The target was a ClpX-type ZB domain-containing protein from Planctomycetota.

Target sequence, whose residues carry no prefix: MMHRSGIDDNNVQPEDILCDFCGNTAWANDVPCVEGHQGSIICGNCLSVAYCELVLAKEGEPTEEKCRMCLENREEPVWNGAIEPIASICRRCTKQSSAVLNKSKQWDWSKPTA

Starting antibody Fv, with its heavy (H:) and light (L:) chains each numbered sequentially: VH: QVQLQESGPGLVAPSQSLSITCTVSGFSLKSYGDNWVRQPPGKGLEWLGMIDYDGDTSYNSALKSRLSISKDNSKSQVFLKMNSLHTDDTARYYCAREYPKRLAYWGQGTTVTVSS VL: DIVLTQSPASLSASVGETVTITCRASGNTFLLVAWYQQKQGKSPQLLVYYALFLGDGVPSRFSGSGSGTQYSLKINSLQPDDFGSYYCQHRSKSLLTFGGGTKLEIK

A model of the two together, with the target as the first chain:
Amino acid sequence: MMHRSGIDDNNVQPEDILCDFCGNTAWANDVPCVEGHQGSIICGNCLSVAYCELVLAKEGEPTEEKCRMCLENREEPVWNGAIEPIASICRRCTKQSSAVLNKSKQWDWSKPTA
Amino acid sequence: QVQLQESGPGLVAPSQSLSITCTVSGFSLKSYGDNWVRQPPGKGLEWLGMIDYDGDTSYNSALKSRLSISKDNSKSQVFLKMNSLHTDDTARYYCAREYPKRLAYWGQGTTVTVSS
Amino acid sequence: DIVLTQSPASLSASVGETVTITCRASGNTFLLVAWYQQKQGKSPQLLVYYALFLGDGVPSRFSGSGSGTQYSLKINSLQPDDFGSYYCQHRSKSLLTFGGGTKLEIK
Repeated sequence: MMHRSGIDDNNVQPEDILCDFCGNTAWANDVPCVEGHQGSIICGNCLSVAYCELVLAKEGEPTEEKCRMCLENREEPVWNGAIEPIASICRRCTKQSSAVLNKSKQWDWSKPTA
Repeated sequence: QVQLQESGPGLVAPSQSLSITCTVSGFSLKSYGDNWVRQPPGKGLEWLGMIDYDGDTSYNSALKSRLSISKDNSKSQVFLKMNSLHTDDTARYYCAREYPKRLAYWGQGTTVTVSS
Repeated sequence: DIVLTQSPASLSASVGETVTITCRASGNTFLLVAWYQQKQGKSPQLLVYYALFLGDGVPSRFSGSGSGTQYSLKINSLQPDDFGSYYCQHRSKSLLTFGGGTKLEIK
């Protein structure tokens, strides 16, 4: 789980919790997001990009890192996030997280289409 | 921390070949590519081609028959060769390194003039 | 190959104004669009990547938006240092294409 730089780790507020893939504020601003294993978070914008690249375009990057959301290595292309440290998301978690957000009534987020 | 520096011939005659070297320092991650981009005086940016970490190349389709990109990882150098030069090839030539899906690091460029 | 058409080709604006530059693609680019600023005599500098994310050190008054074939760069509260040329760019696995550019001049 990522926090804003310069906060007190013993007094983390919801607005200090960040997307693991882009570093933007996730939870507190009512931003579409999905939680994975060990408190990992992908926001709706990152998920849209990952879905476009991995699912629609059927591309992606090779990696030796585990998927941040499921903690598994599937030896398949991943989408890499925008900031250091680089977080990777696999195609399966991209599809599953997109299905979760697409069905959510909390946010007006839609799965990208071709 | 990533730095790129182009080195080229300055002036080249038409019909000859152009060779430019890009020296790269800093980190290099898998799957990231080194790209060549040119800009004729007063005009926009034109992508020429790239070479990825594995050595696979891709080229601008309009220029592919005249271009060759290669590298020497031991010297941290990337090379551009362009054959059969025209005066229209006069431009500032840049190398740029990708850092996930964007040209995040640019050299200062080197001017090449193609003239008799 | 994807063709990118920027509009306007040139734009005059005053300090403090808000401007929007557009980039239209000949086909779906799947958010693989970046924006660059080039000041006179300088190398291009990254502003936006994946259509939506700011590059390192880029002020928050810059923003990118869009999807499919239509993308925009918005600059709020123009500063004197923002005048120059702006380029959109698409990146597929094997090909990279720039738009024709937009020159932003002080009014």

All structures and effects on binding were computed, and none was measured.

The first variant made L:N28R and L:F30R in CDR-L1. Neither original residue had assignable contacts, because the starting design could not be placed on the target with confidence. With these substitutions, the predicted association deteriorated. The variant had no reliable pose either, so there was no structural explanation to offer, and the starting design remained the baseline.

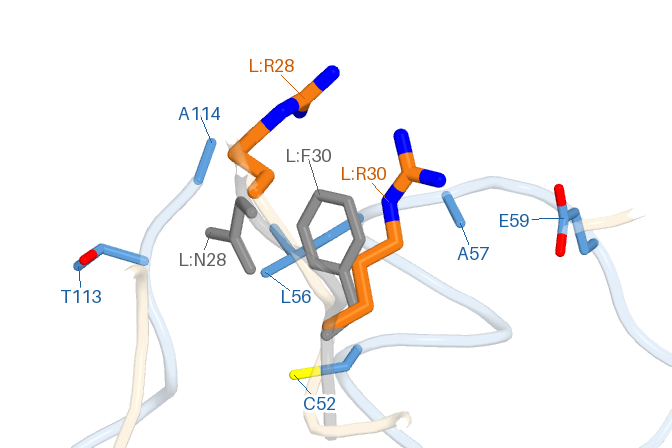
L:F30R and L:N28R near target C52, L56, E59 and T113, with old side chains in gray, new ones in orange and target residues in blue. Only one of the repeated predictions is pictured each time, with dashes for its possible hydrogen bonds; a bond that most other predictions lack is treated as absent in the text.

Next came L:Y50R in CDR-L2 and L:K93R in CDR-L3, again at positions with no known partners. The pair was expected to leave the complex about as it was. One substitution traded an aromatic ring for a charge and the other kept an existing charge, but the binding mode stayed unresolved and neither was retained.

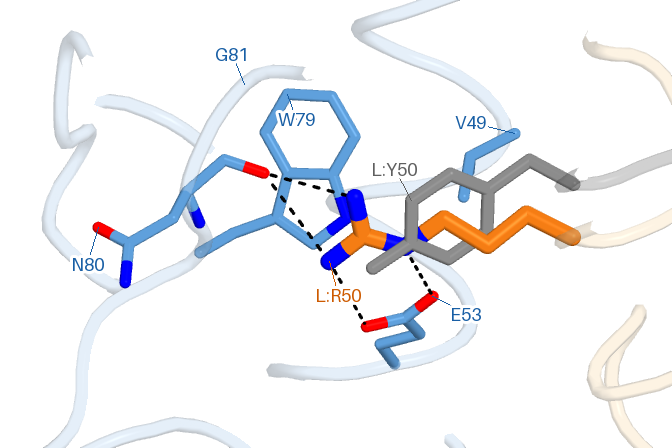
L:Y50R with target V49, E53 and W79.

H:S31R in CDR-H1 was combined with L:L52F in CDR-L2, on the same unplaced baseline. In this variant, the binder's modelled hold on the target was stronger, and a pose emerged. L:F52 lay against N45 and V49 on a target helix, while H:R31 found no consistent partner. The broader aromatic surface was the likelier contributor, although the substitutions were never separated. Both entered the baseline.

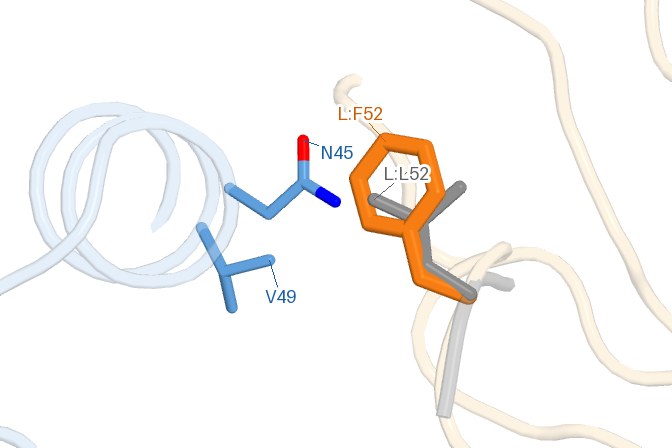
L:L52F with target N45 and V49.

L:L31T changed a CDR-L1 leucine that rested on S48, V49 and C52 of that helix. The thing to know about this substitution is that it greatly weakened the predicted interaction. The pose was no longer trustworthy. Threonine is shorter, more polar and branched at the beta carbon, so it probably could not cover this largely nonpolar patch as leucine did. The baseline kept its leucine.

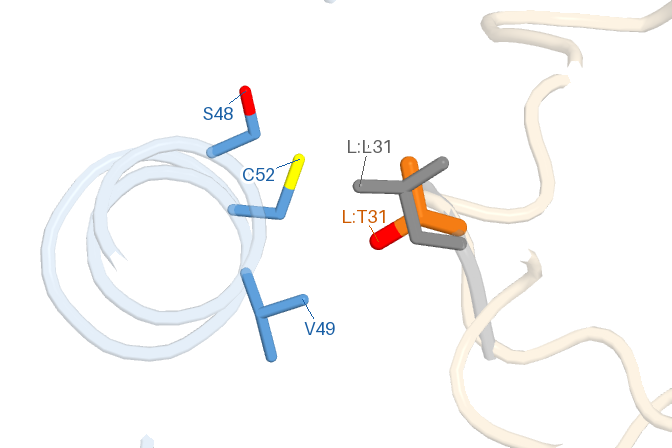
L:L31T with target S48, V49 and C52.

L:L31I revisited that leucine, together with L:Y50Q, which replaced a tyrosine that leaned on V49 and hydrogen-bonded to E53. The pair appeared to hurt computed binding badly, again leaving no dependable pose, and was dropped. Isoleucine preserves hydrophobicity but shares threonine's beta branch, which hinted that shape mattered at L:31. Losing the tyrosine ring could equally have been responsible.

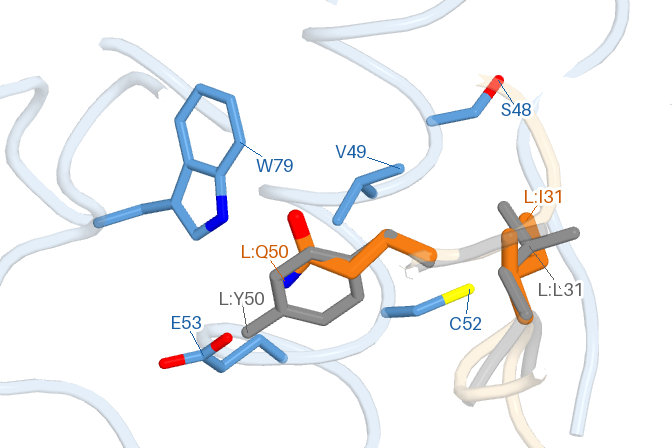
L:L31I and L:Y50Q with target S48, V49, C52 and E53.

L:F30N and L:F52R exchanged two phenylalanines for polar residues. L:F30 had covered C52, L56 and A114, and L:F52 had covered N45 and V49. Predicted affinity went down, and the binder adopted a different pose. L:N30 only grazed A57, while L:R52 hydrogen-bonded to the backbone of T113 near the target's C-terminus. That bond seemed a poor exchange for the packing along the helix, and the baseline stood.

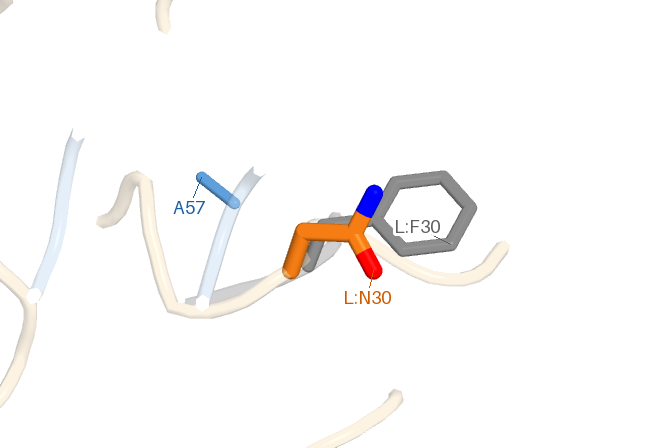
L:F30N with target A57, the old binder superposed on the new pose.

L:Y49F altered a framework residue that just brushed A82, and L:F53M altered a CDR-L2 residue that sat against C46, V49, W79 and A82. With these substitutions, the modelled association roughly held, though the pose shifted. L:F49 settled onto A82, whereas L:M53 retained only C46. Elsewhere, H:Y99 gained a hydrogen bond to E84, H:R102 gained one to the A82 backbone, and L:F30 traded A114 for A57. The gains may have offset the reduced packing at L:53. The variant was not carried forward.

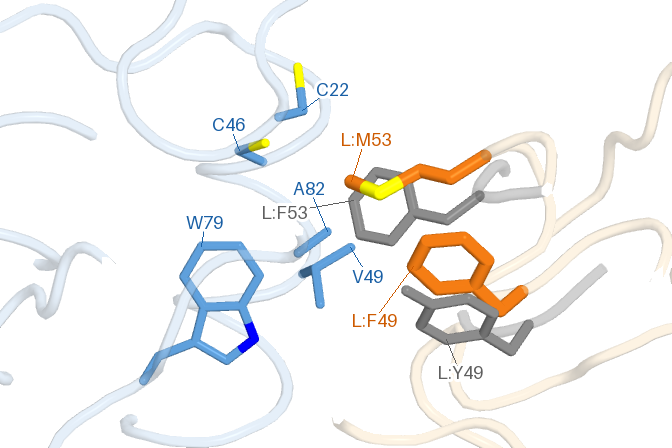
L:F53M and L:Y49F with target C46, V49, W79 and A82.

L:F30S and L:Y49T put small hydroxyl-bearing residues in place of the phenylalanine on C52, L56 and A114 and the tyrosine at the edge of A82. This combination was expected to weaken the complex, and it could not be docked with confidence. Since L:Y49 had made so little contact, the loss of nonpolar bulk at L:30 was the more obvious suspect, though the framework change may also have mattered. Both were discarded.

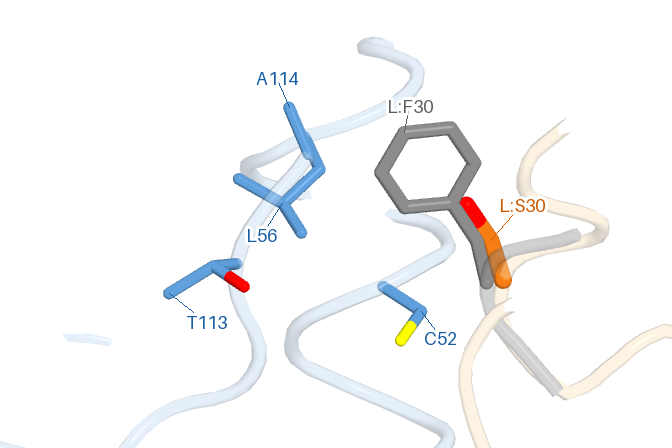
L:F30S with target C52, L56 and A114.

L:L31P and L:L32R changed adjacent CDR-L1 leucines, the first lying on S48, V49 and C52 and the second lacking any stable target contact. In this variant, the predicted hold was stronger. L:R32 formed salt bridges with E53 on the helix and E59 in the following loop, and L:P31 kept V49 and C52 but gave up S48. L:Y50 now packed against E53, while L:F30 moved from L56 and A114 to S48. Placing a positive charge by these glutamates was the probable benefit, with the nonpolar proline ring preserving enough of the leucine's packing. This became the baseline.

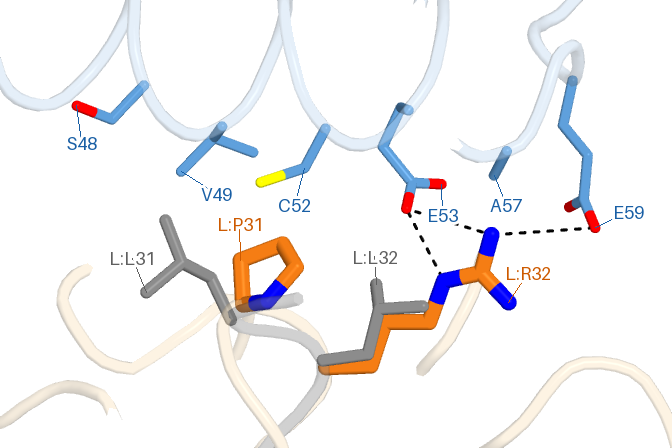
L:L31P and L:L32R with target V49, C52, E53 and E59.

H:P100R replaced a CDR-H3 proline that scarcely reached E61, and L:P31L restored leucine where proline had been touching V49 and C52. Together they strengthened the computed interaction. H:R100 made a salt bridge with E61 and hydrogen bonds to the backbone of N80 and G81, a plausible use of arginine's long reach and multiple donors. L:L31 recovered S48, and L:F30 returned from S48 to L56. L:Y49 also gained a hydrogen bond to the A82 backbone, and L:F53 reached C22. Either substitution could have contributed, and both joined the baseline.

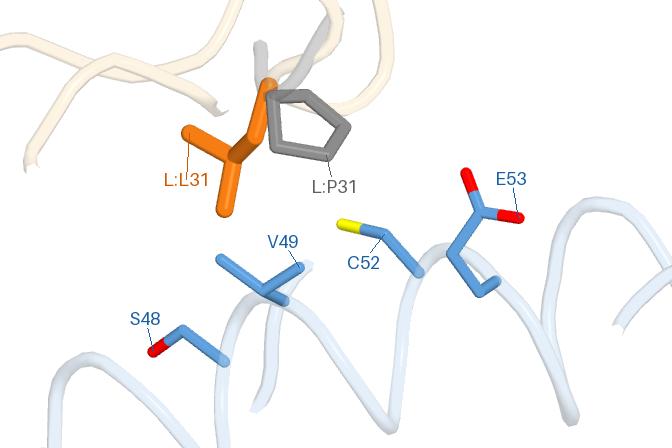
L:P31L with target S48, V49 and C52.

H:R100Y and L:R32L replaced the arginine engaging E61, N80 and G81 and the arginine paired with E53 and E59. The combination seemed to hurt predicted binding severely. H:Y100 made only glancing contact with E61, and L:L32 had no lasting partner. L:Y50 lost its packing on E53, although L:Y49 gained some on A82. Neutral side chains apparently could not stand in for the charges on this acidic surface, but the individual costs were unresolved. The arginines stayed.

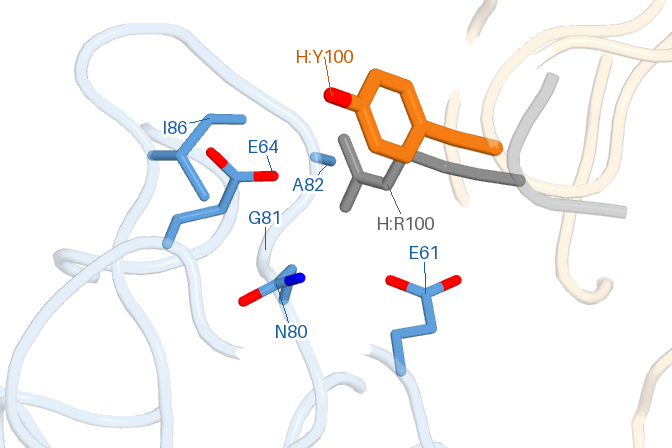
H:R100Y with target E61, N80 and G81.

L:L31V shortened the leucine on S48, V49 and C52, while L:Y49E replaced the tyrosine bonded to the A82 backbone. Predicted affinity fell sharply, and the baseline was kept. L:V31 reached only V49, and L:E49 made no persistent contact. Valine was another beta-branched residue to appear in a poor variant, consistent with a shape preference at L:31. Adding a carboxylate near an acidic target may have compounded the loss.

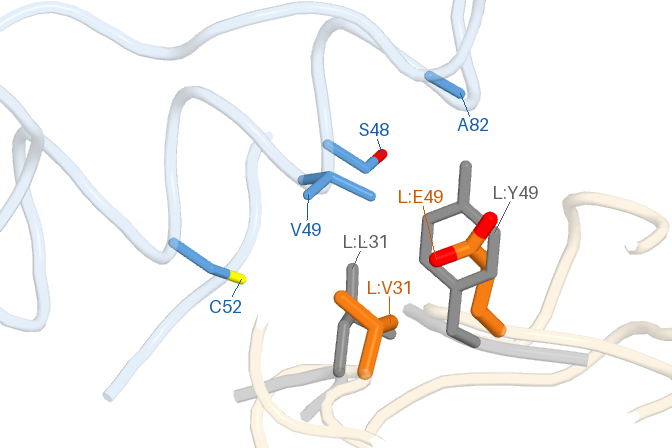
L:L31V and L:Y49E with target S48, V49, C52 and A82.

L:F53W enlarged the ring that sat among C22, C46, V49, W79 and A82. With this substitution alone, the modelled association deteriorated. The tryptophan kept most of those neighbours but exchanged A82 for N45. L:Y49 lost its backbone hydrogen bond and L:Y50 its packing on E53, while H:Y99 picked up a hydrogen bond to E84. The indole was probably too large to fit without disturbing the residues around it, and phenylalanine was retained.

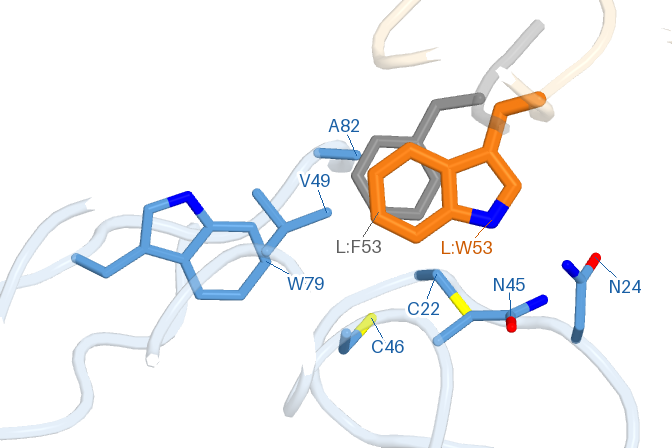
L:F53W with target C22, N45, C46, V49, W79 and A82.

L:F30L put an aliphatic side chain in place of the ring that contacted C52, L56 and A114. This substitution was expected to strengthen the complex. L:L30 kept C52 and L56, and L:N28 took over the contact with A114. Unlike the arginine, asparagine and serine tried here, leucine preserved a hydrophobic surface, and its smaller size may have let the loop sit more comfortably. It was adopted into the baseline.

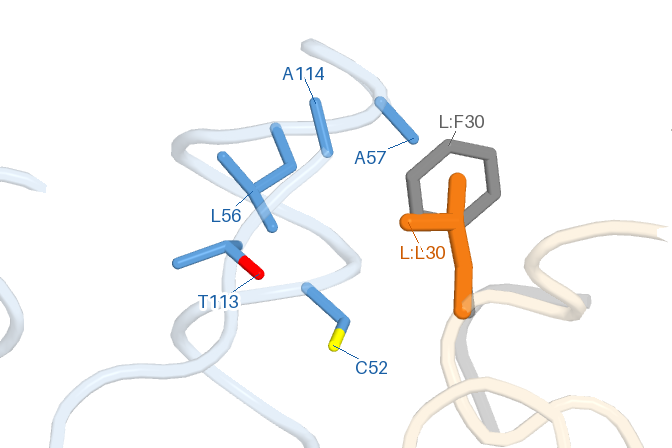
L:F30L with target C52, L56 and A114.

H:K101R changed a CDR-H3 lysine that formed a salt bridge with E59, and L:R91G removed a CDR-L3 side chain with no regular target contact. In this variant, the predicted hold was essentially unchanged. H:R101 reached E53 as well as E59, while L:G91 remained unengaged. The added pairing may have been redundant with that of L:R32, or the glycine may have cancelled a small gain. Neither substitution was kept.

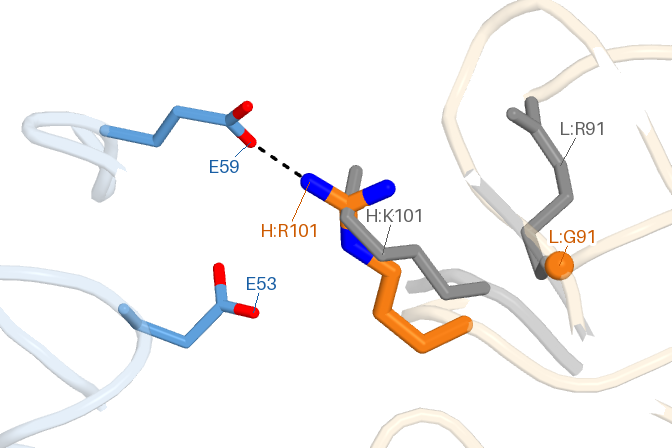
H:K101R and L:R91G with target E53 and E59.

The best design overall was therefore the L:F30L variant, which also carried H:S31R, H:P100R, L:L32R and L:L52F. It had a confidently modelled interface and was predicted to bind far better than the starting design.

Final sequence: VH: QVQLQESGPGLVAPSQSLSITCTVSGFSLKRYGDNWVRQPPGKGLEWLGMIDYDGDTSYNSALKSRLSISKDNSKSQVFLKMNSLHTDDTARYYCAREYRKRLAYWGQGTTVTVSS VL: DIVLTQSPASLSASVGETVTITCRASGNTLLRVAWYQQKQGKSPQLLVYYAFFLGDGVPSRFSGSGSGTQYSLKINSLQPDDFGSYYCQHRSKSLLTFGGGTKLEIK

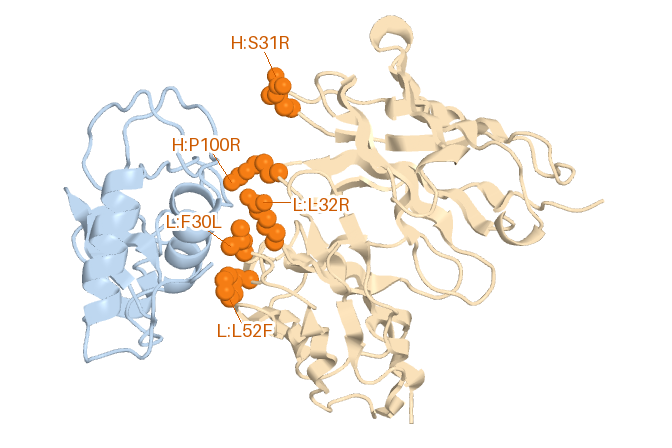
The whole final complex, with the target in pale blue, the binder in pale orange and side chains differing from the start as orange spheres.

For this target, the predictions favored nonpolar coverage of the helix running from N45 to A57, supplied by CDR-L1 and CDR-L2. Leucine suited L:30, against C52 and L56, and L:31, against S48, V49 and C52. Aromatic rings served at L:Y50, over V49 and E53, and at L:F52, over N45 and V49. L:F53 fitted the site between C22, C46, V49, W79 and A82, where methionine appeared tolerable alongside L:Y49F but tryptophan did worse.

Beside that patch, the predictions favored positive charges, with L:R32 pairing with E53 and E59, and lysine or arginine at H:101 meeting E59. H:R100 bonded to the backbone of N80 and G81, though its salt bridge to E61 was not evident in the final model. L:N28 secured the edge by packing on A114 and hydrogen-bonding to the T113 backbone.

The changes to avoid were polar residues at L:30, L:50 or L:52, beta-branched residues at L:31, nonaromatic residues at L:49, extra bulk at L:53, and joint removal of the arginines at L:32 and H:100. Only L:L31T and L:F53W were shown to be unfavorable on their own, so the other cautions remained inferences from paired substitutions.